Scientist: The target is a ribosomal-protein-alanine N-acetyltransferase from Bacteroidota, possibly one domain of it, with this sequence: MSFSLESPRLIIRAFIPADEAPYVNIHMDPVVNVYLPVRSAEQYSELLQQSMAQPDAALNRWAIIERETGNFMGSCLLREFNVGDDTVIELGYSLATPYWGKGYATEMAKLVVDYAFTMPQTQKVVAVTDQKNKGSQTVLLKSGFSYQGLVDRYEGLTLSYFEYPKK
The binder is an 84-residue helical minibinder, and its starting sequence is: MTEAEMHLRNIDNFGAEKQFFDPDTVMRILQRLEAQIRGASPAAARKAVERMKEFLRGLGPEYERLAEEARAFLREMEEKLARQ

Backbone model:
């Protein structure tokens, strides 16, 4: 049985081969990717393939699926962001623009954060956003994250840093 | 209600096709769209031209100068594609 999380409107699941085209198309949309590192379509395909090769990994990239239609809406991820001995897990996500402003990202974030804390070693979940990405910052705040200030990451980027502490 | 809570409620009321971007971000989006059009095969360029038109239709009136510049770029690219 492959990884799966469910909420009233969403299914979060491991990627399947049919997801590749919509995944790449969403991430190559400059409206979606303006706050992300510049990547080629091939680089996005490689990220999907790496995640799909380990469908049962506890920390991964996953598809966000609309439950009612089966439509591919975007992707989310959990990855290690460890400091010292503490297990700190980073949340990231992207949605195709038709799904913006409808509460889907907040619904996904709450679902995935709850999942992260089913792992007893998880000390907190964190997220970083471009300082100008008000949409993502709003999602994080509504999901229960708190703003903690600025951090330097990815050499030369100063990002807004958010935390969700252990429950 | 705190300022953050009021801000969150206002963002929730945005339409599905609208996003409030600051001017620098609008410029970055336009630059990335232009780069996609310049670097693409004719078929991919036509697709990216349509995406840029869609983006421009969603911009508020405060971006009219940037939109005019972007439309001039699009006219030039469409003329190039039509000569193909």
Where on the target does the binder sit?

Colleague: On a helical stretch holding Asn25, Met28, Pro30, Val31, Asn33 and Val34, with Thr97 on another helix nearby. Loop residues complete the site: Asp29, Tyr35, Leu36, Pro37, Val38, Trp100, Asp130 and Lys132. So there is a greasy patch with charges at its edges. The structures are computed, and the effect of each edit is inferred from how a structure prediction model rates the interface; nothing here is measured.

Scientist: The starting design is the current lead, then. When comparing with it, has the Q19S/Q36F mutant improved predicted binding?

Colleague: No, predicted binding declines. In the lead, Gln19 on binder helix 1 packs against the target's Trp100, while Gln36 on helix 2 packs on Pro30 and hydrogen-bonds to the backbone of Met28. The model gives no trustworthy placement for the mutant, so its new contacts can't be read. A likely reason is that serine is too short to cover Trp100 and phenylalanine can't make Gln36's hydrogen bond, but the two edits can't be separated. The lead stays.

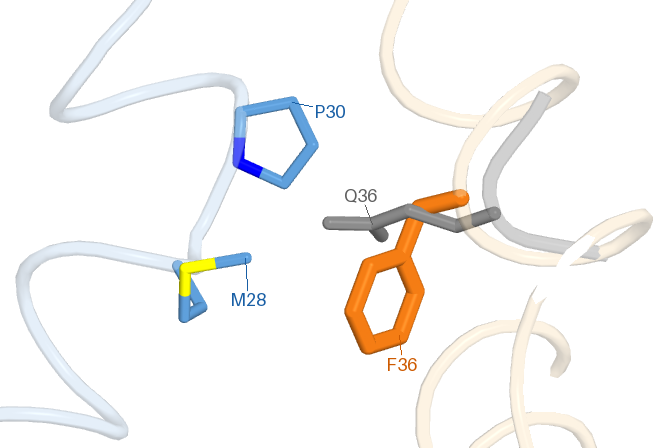
Close-up of Q36F near target residues Met28 and Pro30, with the old side chain in gray, the new one in orange and the target's residues in blue. Dashes in these pictures mark polar contacts in a single prediction; the description keeps to bonds found in a majority of the models.

Scientist: Would you be able to tell me whether T25W damages the modelled interface?

Colleague: Yes, binding likely suffers, so the lead is unchanged. Thr25, at the start of helix 2, packs on the target's Val34 and Tyr35 and hydrogen-bonds to Tyr35. Again the mutant has no reliable pose. Tryptophan is far larger than threonine, so the inference is that it doesn't fit a spot where a small side chain already sits close to the target.

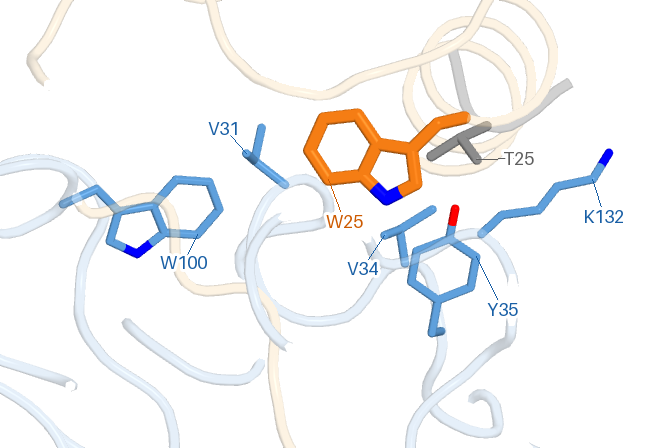
Close-up of T25W, with target residues Val31, Val34, Tyr35, Trp100 and Lys132 drawn.

Scientist: Assuming the R32Q mutant were built, would it be expected to beat the current lead?

Colleague: Probably not; the prediction has them even, and the lead is kept. Arg32, on helix 2, packs on Pro30 and Val34 and hydrogen-bonds to Asn33 and to the backbone of Asn33 and Leu36. Gln32 keeps only the packing on Pro30. The binder also shifts, losing Leu8's packing on Lys142, Asp24's salt bridge with Lys132 and Arg28's packing on Val34. With so much lost, the contacts don't explain the tie. At most, they suggest that a shorter polar side chain is tolerated here.

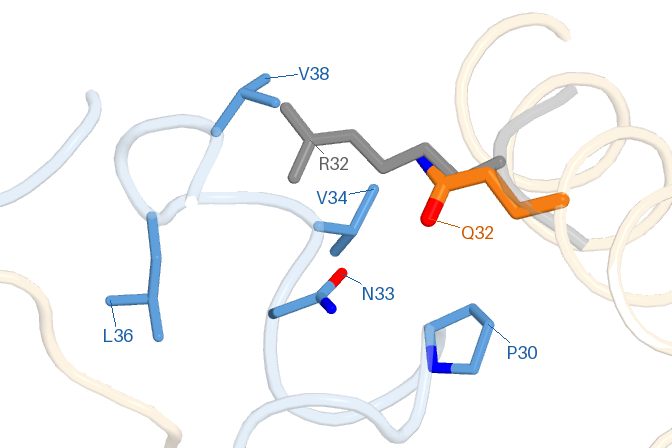
Close-up of R32Q, with target residues Pro30, Asn33, Val34, Leu36 and Val38 drawn.

Scientist: Does I11Q compromise predicted recognition of the target?

Colleague: No, recognition is predicted to be unaffected, and the lead stays in place. Ile11, on helix 1, packs on the target's Thr138, whereas Gln11 has no lasting contact. The pose shifts: Leu8 loses Lys142, but Arg32 gains a hydrogen bond to the backbone of Val34 and Arg51 packs on Met28. Those gains may offset the losses, which would make Ile11 a minor contributor.

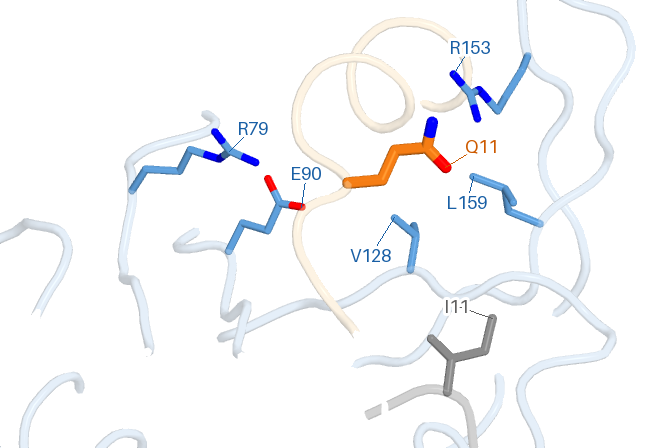
Close-up of I11Q, the old binder laid onto the new pose, with target residues Arg79, Glu90, Val128, Arg153 and Leu159 drawn.

Scientist: Back to position 36. Does the Q36M mutant bind the target more tightly than the current lead, as predicted?

Colleague: No, just as tightly by the prediction, so nothing is carried forward. Met36 gives up the hydrogen bond to the backbone of Met28 but still packs on Pro30. The pose moves a little, and Arg32 no longer packs on Val34. Methionine is long and greasy, so its hold on the proline probably makes up for the missing hydrogen bond.

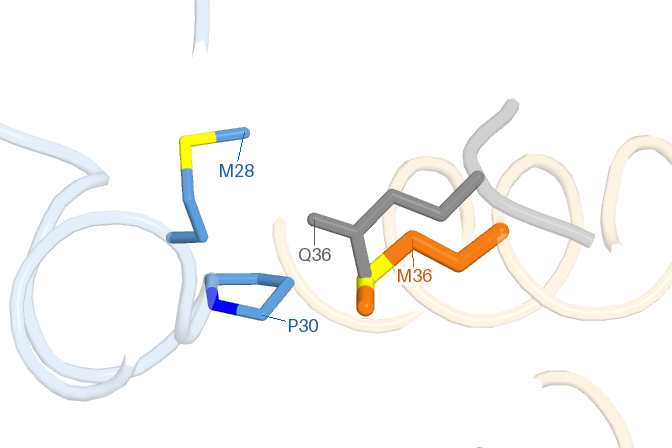
Close-up of Q36M, with target residues Met28 and Pro30 drawn.

Scientist: Following Q36N/F55L, how does the binder compare with the current lead?

Colleague: It is predicted to bind worse, and the lead stands. Asn36 does the reverse of Met36: it keeps the hydrogen bond to the backbone of Met28 and loses Pro30. On helix 3, Phe55 packs on the target's Val31, but Leu55 has no steady contact. Arg51 gains a hydrogen bond to Thr97, while Asp24 loses its salt bridge with Lys132. Both new side chains are smaller and both lose packing, which is a plausible cause, though neither edit can be blamed alone.

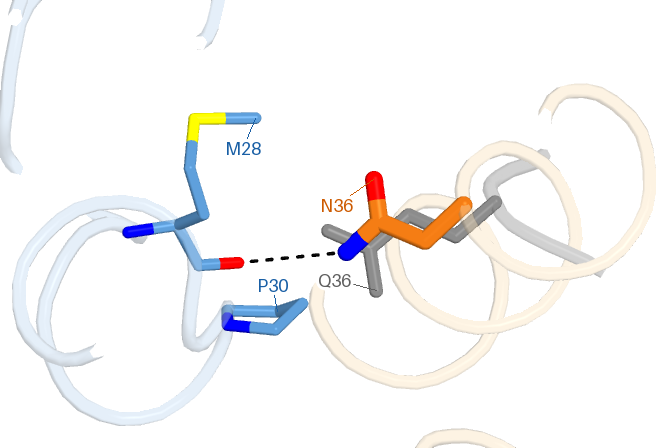
Close-up of Q36N, with target residues Met28 and Pro30 drawn.

Scientist: When comparing with the current lead, has the R32I mutant improved predicted binding?

Colleague: No, it declines, and by a wide margin, so Arg32 stays. The mutant has no dependable pose to inspect. Arg32 sits among hydrogen-bonding partners on the target, and isoleucine can't form hydrogen bonds through its side chain. Since glutamine is predicted to hold even here, the inference is that the position needs a polar side chain more than it needs arginine itself.

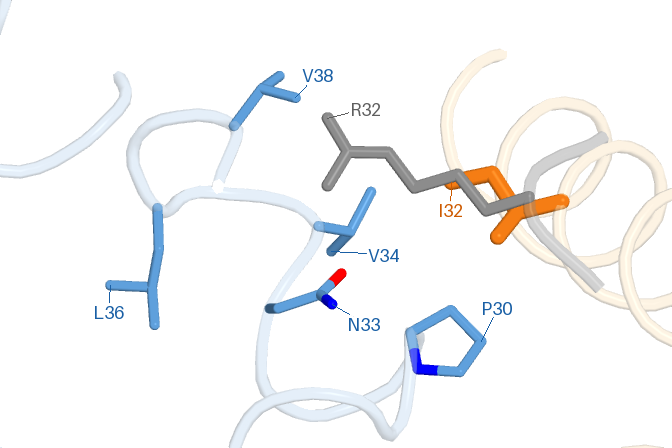
Close-up of R32I, with target residues Pro30, Asn33, Val34, Leu36 and Val38 drawn.

Scientist: Would you be able to tell me whether A16E damages the modelled interface?

Colleague: No, it likely benefits binding, and this mutant becomes the current lead. Ala16, on helix 1, has no steady contact with the target. Glu16 comes only loosely near Lys142, and Arg32 loses its packing on Val34. A negative charge near a lysine is favorable, which may help, but so light a contact explains the gain only in part.

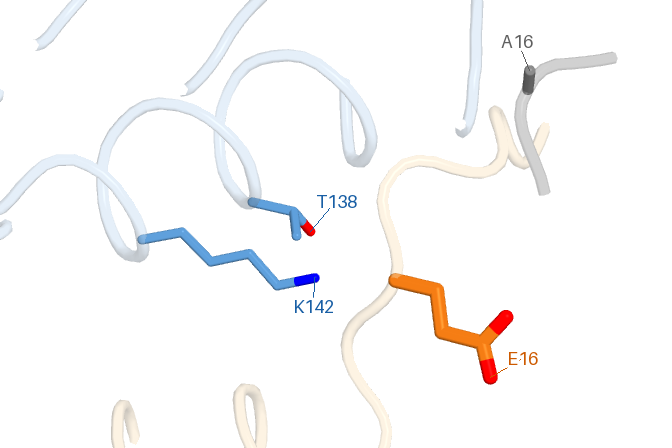
Close-up of A16E, the old binder laid onto the new pose, with target residues Thr138 and Lys142 drawn.

Scientist: With Glu16 now in the lead, would an E17M mutant be expected to beat it?

Colleague: Probably not; it is predicted to fall short, and Glu17 remains. In this lead, Glu17 on helix 1 lies loosely against Gly101, Thr106, Thr138, Val139 and Lys142. The pose shifts, and Met17 grazes only Val31. Arg32 recovers its packing on Val34, but Gln19 loses both Trp100 and a hydrogen bond to the backbone of Gly135. Losing a charge near Lys142 may also hurt.

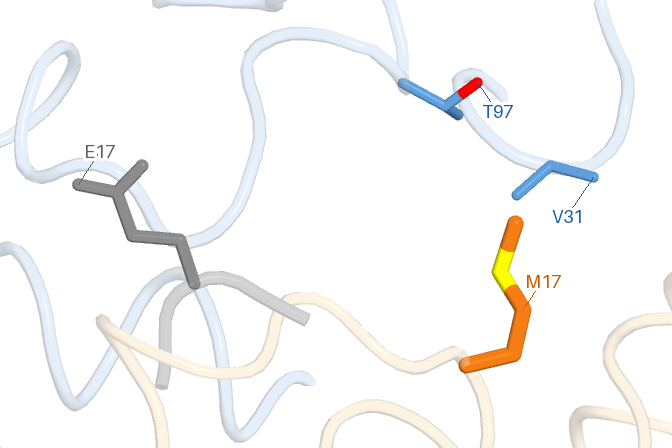
Close-up of E17M, the old binder laid onto the new pose, with target residues Val31 and Thr97 drawn.

Scientist: Does F21D compromise predicted recognition of the target?

Colleague: Yes, recognition is predicted to be compromised, and the lead is unchanged. Phe21, in the loop before helix 2, packs on Val31, Tyr35 and Trp100. Asp21 makes only slight contact with Lys134, and the binder takes up a different pose. A small charged side chain is a poor replacement for an aromatic ring in such a greasy pocket, which probably accounts for the drop.

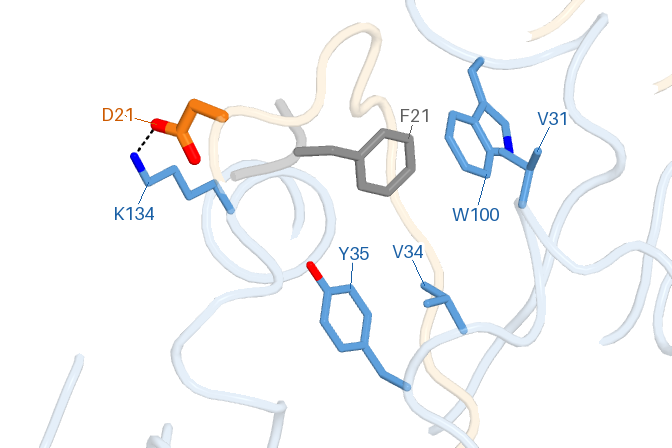
Close-up of F21D, with target residues Val31, Val34, Tyr35, Trp100 and Lys134 drawn.

Scientist: Does the R51Y mutant bind more tightly than the current lead, as predicted?

Colleague: No, much less tightly by the prediction, so Arg51 stays. On helix 3, Arg51 forms a salt bridge with the target's Asp29 and packs on Val31. Tyr51 packs on Asp29 and hydrogen-bonds to the backbone of Asn25, but it has no positive charge to pair with the aspartate. That is the likeliest reason, though the pose also shifts, and Leu8 loses Leu141 and Gln19 loses Trp100.

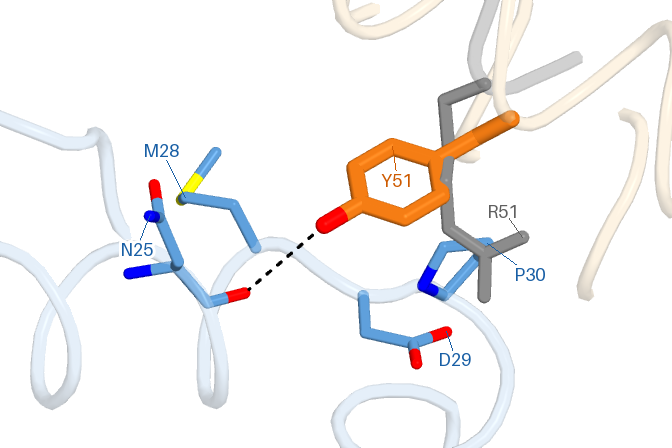
Close-up of R51Y, the old binder laid onto the new pose, with target residues Asn25, Met28, Asp29 and Pro30 drawn.

Scientist: Following E34L, how does the binder compare with the current lead?

Colleague: It is predicted to bind far better, and it becomes the lead. Yet residue 34, on helix 2, has no steady contact with the target as either glutamate or leucine. What changes is the pose. Arg9 now hydrogen-bonds to the backbone of Asn25 and Asn10 packs on Asp29 and Pro30, while Leu8 loses Leu141 and Gln19 loses Trp100 and Gly135. The benefit must be indirect, and the contacts don't show how leucine brings it about.

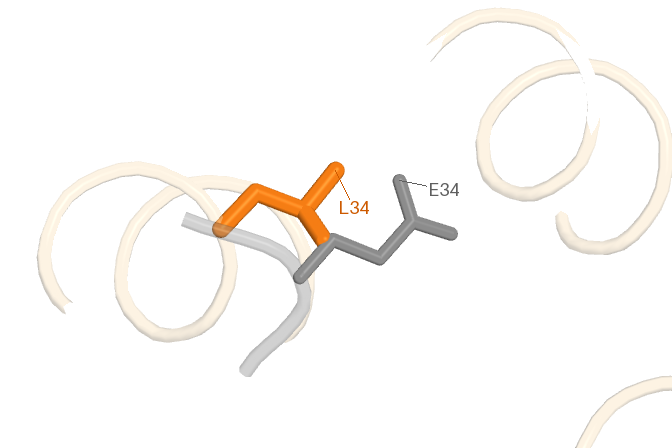
Close-up of E34L, where no target residue is close enough to be drawn.

Scientist: When comparing with this new lead, has the L33A mutant improved predicted binding?

Colleague: No, it declines sharply, and Leu33 is kept. Leu33, on helix 2, packs on the target's Pro30. Ala33 still touches that proline, but with a much smaller side chain. As the pose shifts, Arg9 and Asn10 lose the contacts they have just gained, although Arg51 pairs with Asp29 and Arg28 packs on Tyr35. The probable cause is the loss of greasy bulk over Pro30.

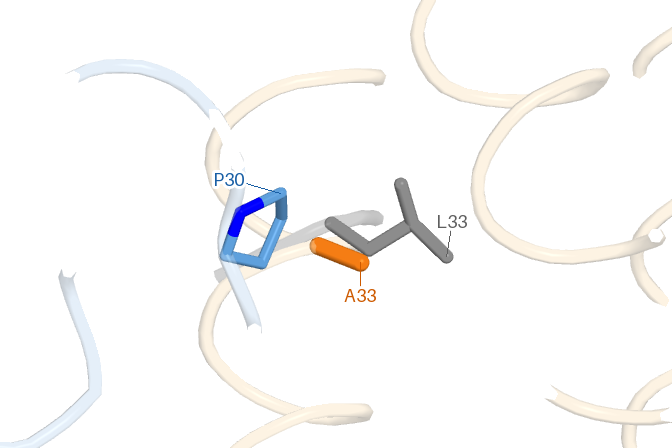
Close-up of L33A, with target residue Pro30 drawn.

Scientist: Would you be able to tell me whether E17D damages the modelled interface?

Colleague: Yes, binding likely suffers, and badly, so Glu17 stays. In the present lead, Glu17 packs on Val31 and Thr97. Asp17 has the same charge on a shorter side chain and only skims them. Asn10 gains a hydrogen bond to the backbone of Met28 and Arg28 packs on Val34, without rescuing the prediction. Lost reach is the simplest explanation.

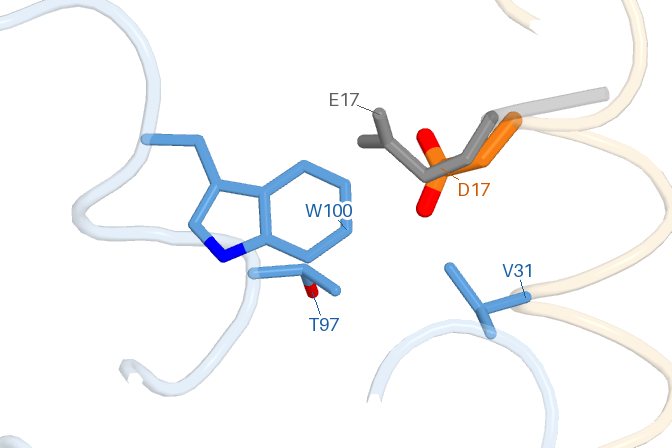
Close-up of E17D, with target residues Val31, Thr97 and Trp100 drawn.

Scientist: Assuming the E17F/A70I mutant were built, would it be expected to beat the current lead?

Colleague: Most likely, yes; it is predicted to be better and takes over as lead. Phe17 packs on Val31 and Thr97, as Glu17 does, and adds Trp100. Residue 70, on helix 4, touches nothing on the target before or after. Arg9 gains a salt bridge with Asp29, Asn10 hydrogen-bonds to the backbone of Met28, and Arg28 packs on Val34; Phe14 loses Val31. A large aromatic ring suits this greasy spot, but A70I's share is unknown.

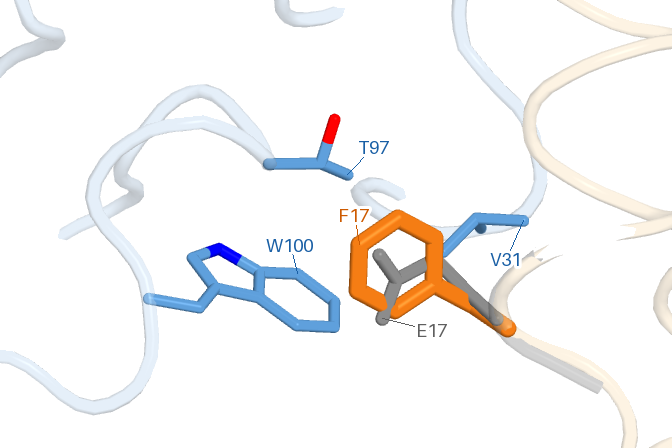
Close-up of E17F, with target residues Val31, Thr97 and Trp100 drawn.

Scientist: Does F14I/R28Q compromise predicted recognition of the target?

Colleague: Yes, it is predicted to be compromised, and the lead holds. Ile14, on helix 1, brushes Val31 much as Phe14 does, and Gln28, on helix 2, still packs on Val34 like Arg28. The losses lie elsewhere: Asp24 drops its salt bridge with Lys132, and both Leu33 and Gln36 come off Pro30, while Asn13 gains Val31. Weaker packing on Pro30 may be the reason, but which edit causes it is unclear.

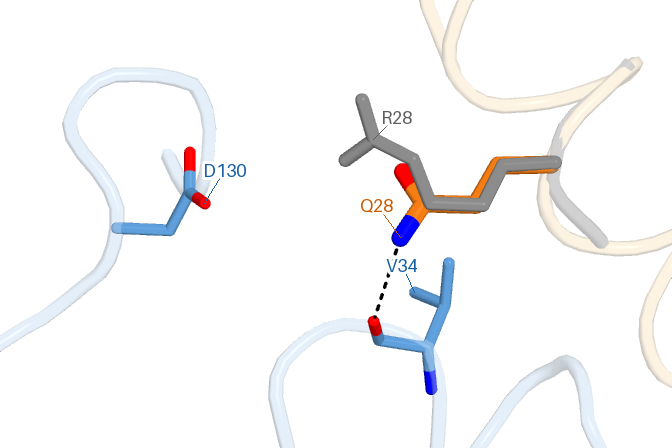
Close-up of R28Q, with target residues Val34 and Asp130 drawn.

Scientist: Does the T25E/R28Y mutant bind more tightly than the current lead, as predicted?

Colleague: No, far less tightly by the prediction, so the lead is retained. Glu25 packs on Tyr35 and Lys132 and hydrogen-bonds to Tyr35, but gives up Val34. Tyr28 still packs on Val34. Phe21 loses Tyr35, Asp24 loses its salt bridge with Lys132, and Arg32 loses its hydrogen bond to the backbone of Val34. One possibility is that Glu25 competes with Asp24 for Lys132; the pair of edits can't be untangled.

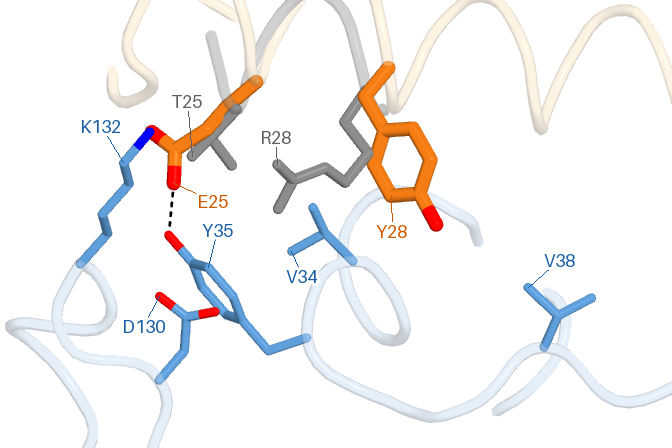
Close-up of T25E/R28Y, with target residues Val34, Tyr35, Val38, Asp130 and Lys132 drawn.

Scientist: Which design is the overall best, then?

Colleague: The one carrying A16E, E34L, E17F and A70I, predicted to bind far better than the starting design. Its sequence is: MTEAEMHLRNIDNFGEFKQFFDPDTVMRILQRLLAQIRGASPAAARKAVERMKEFLRGLGPEYERLAEEIRAFLREMEEKLARQ

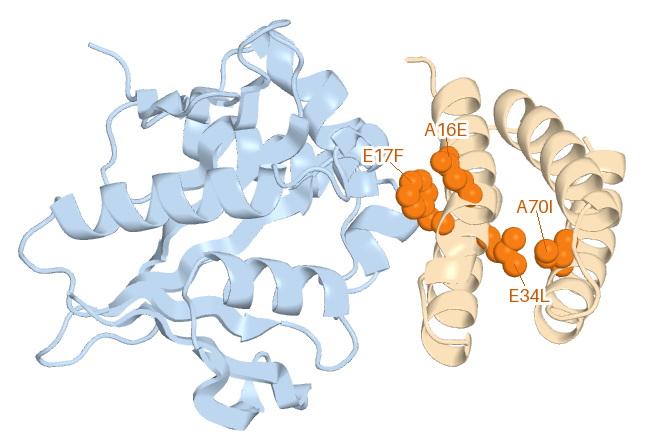
The whole final complex, with the target in pale blue, the binder in pale orange and the side chains that differ from the start as orange spheres.

Scientist: What does this target want from a binder?

Colleague: The predictions favor greasy bulk at the center. Phe21 should stay aromatic against Val31, Tyr35 and Trp100, and Leu33 should keep its size over Pro30. Position 17 favors phenylalanine, with the doubt that A70I came alongside it; methionine and aspartate both fall short there, each in an earlier lead. Position 36 needs a side chain long enough to pack on Pro30, and glutamine and methionine both serve.

Scientist: And the polar positions?

Colleague: Position 32 favors a polar side chain, arginine or glutamine, and isoleucine is one to avoid. Asp29 favors a positively charged partner: Arg51 at first, Arg9 in the final design. Asp24 and Asp22 offer negative charge to Lys132. Thr25 is best left small, since tryptophan is predicted to hurt and glutamate does so alongside R28Y. Arg28 is worth keeping, though both of its replacements were tested only in pairs. Finally, E34L shows that a residue touching nothing on the target can still matter, so positions away from the interface deserve attention too.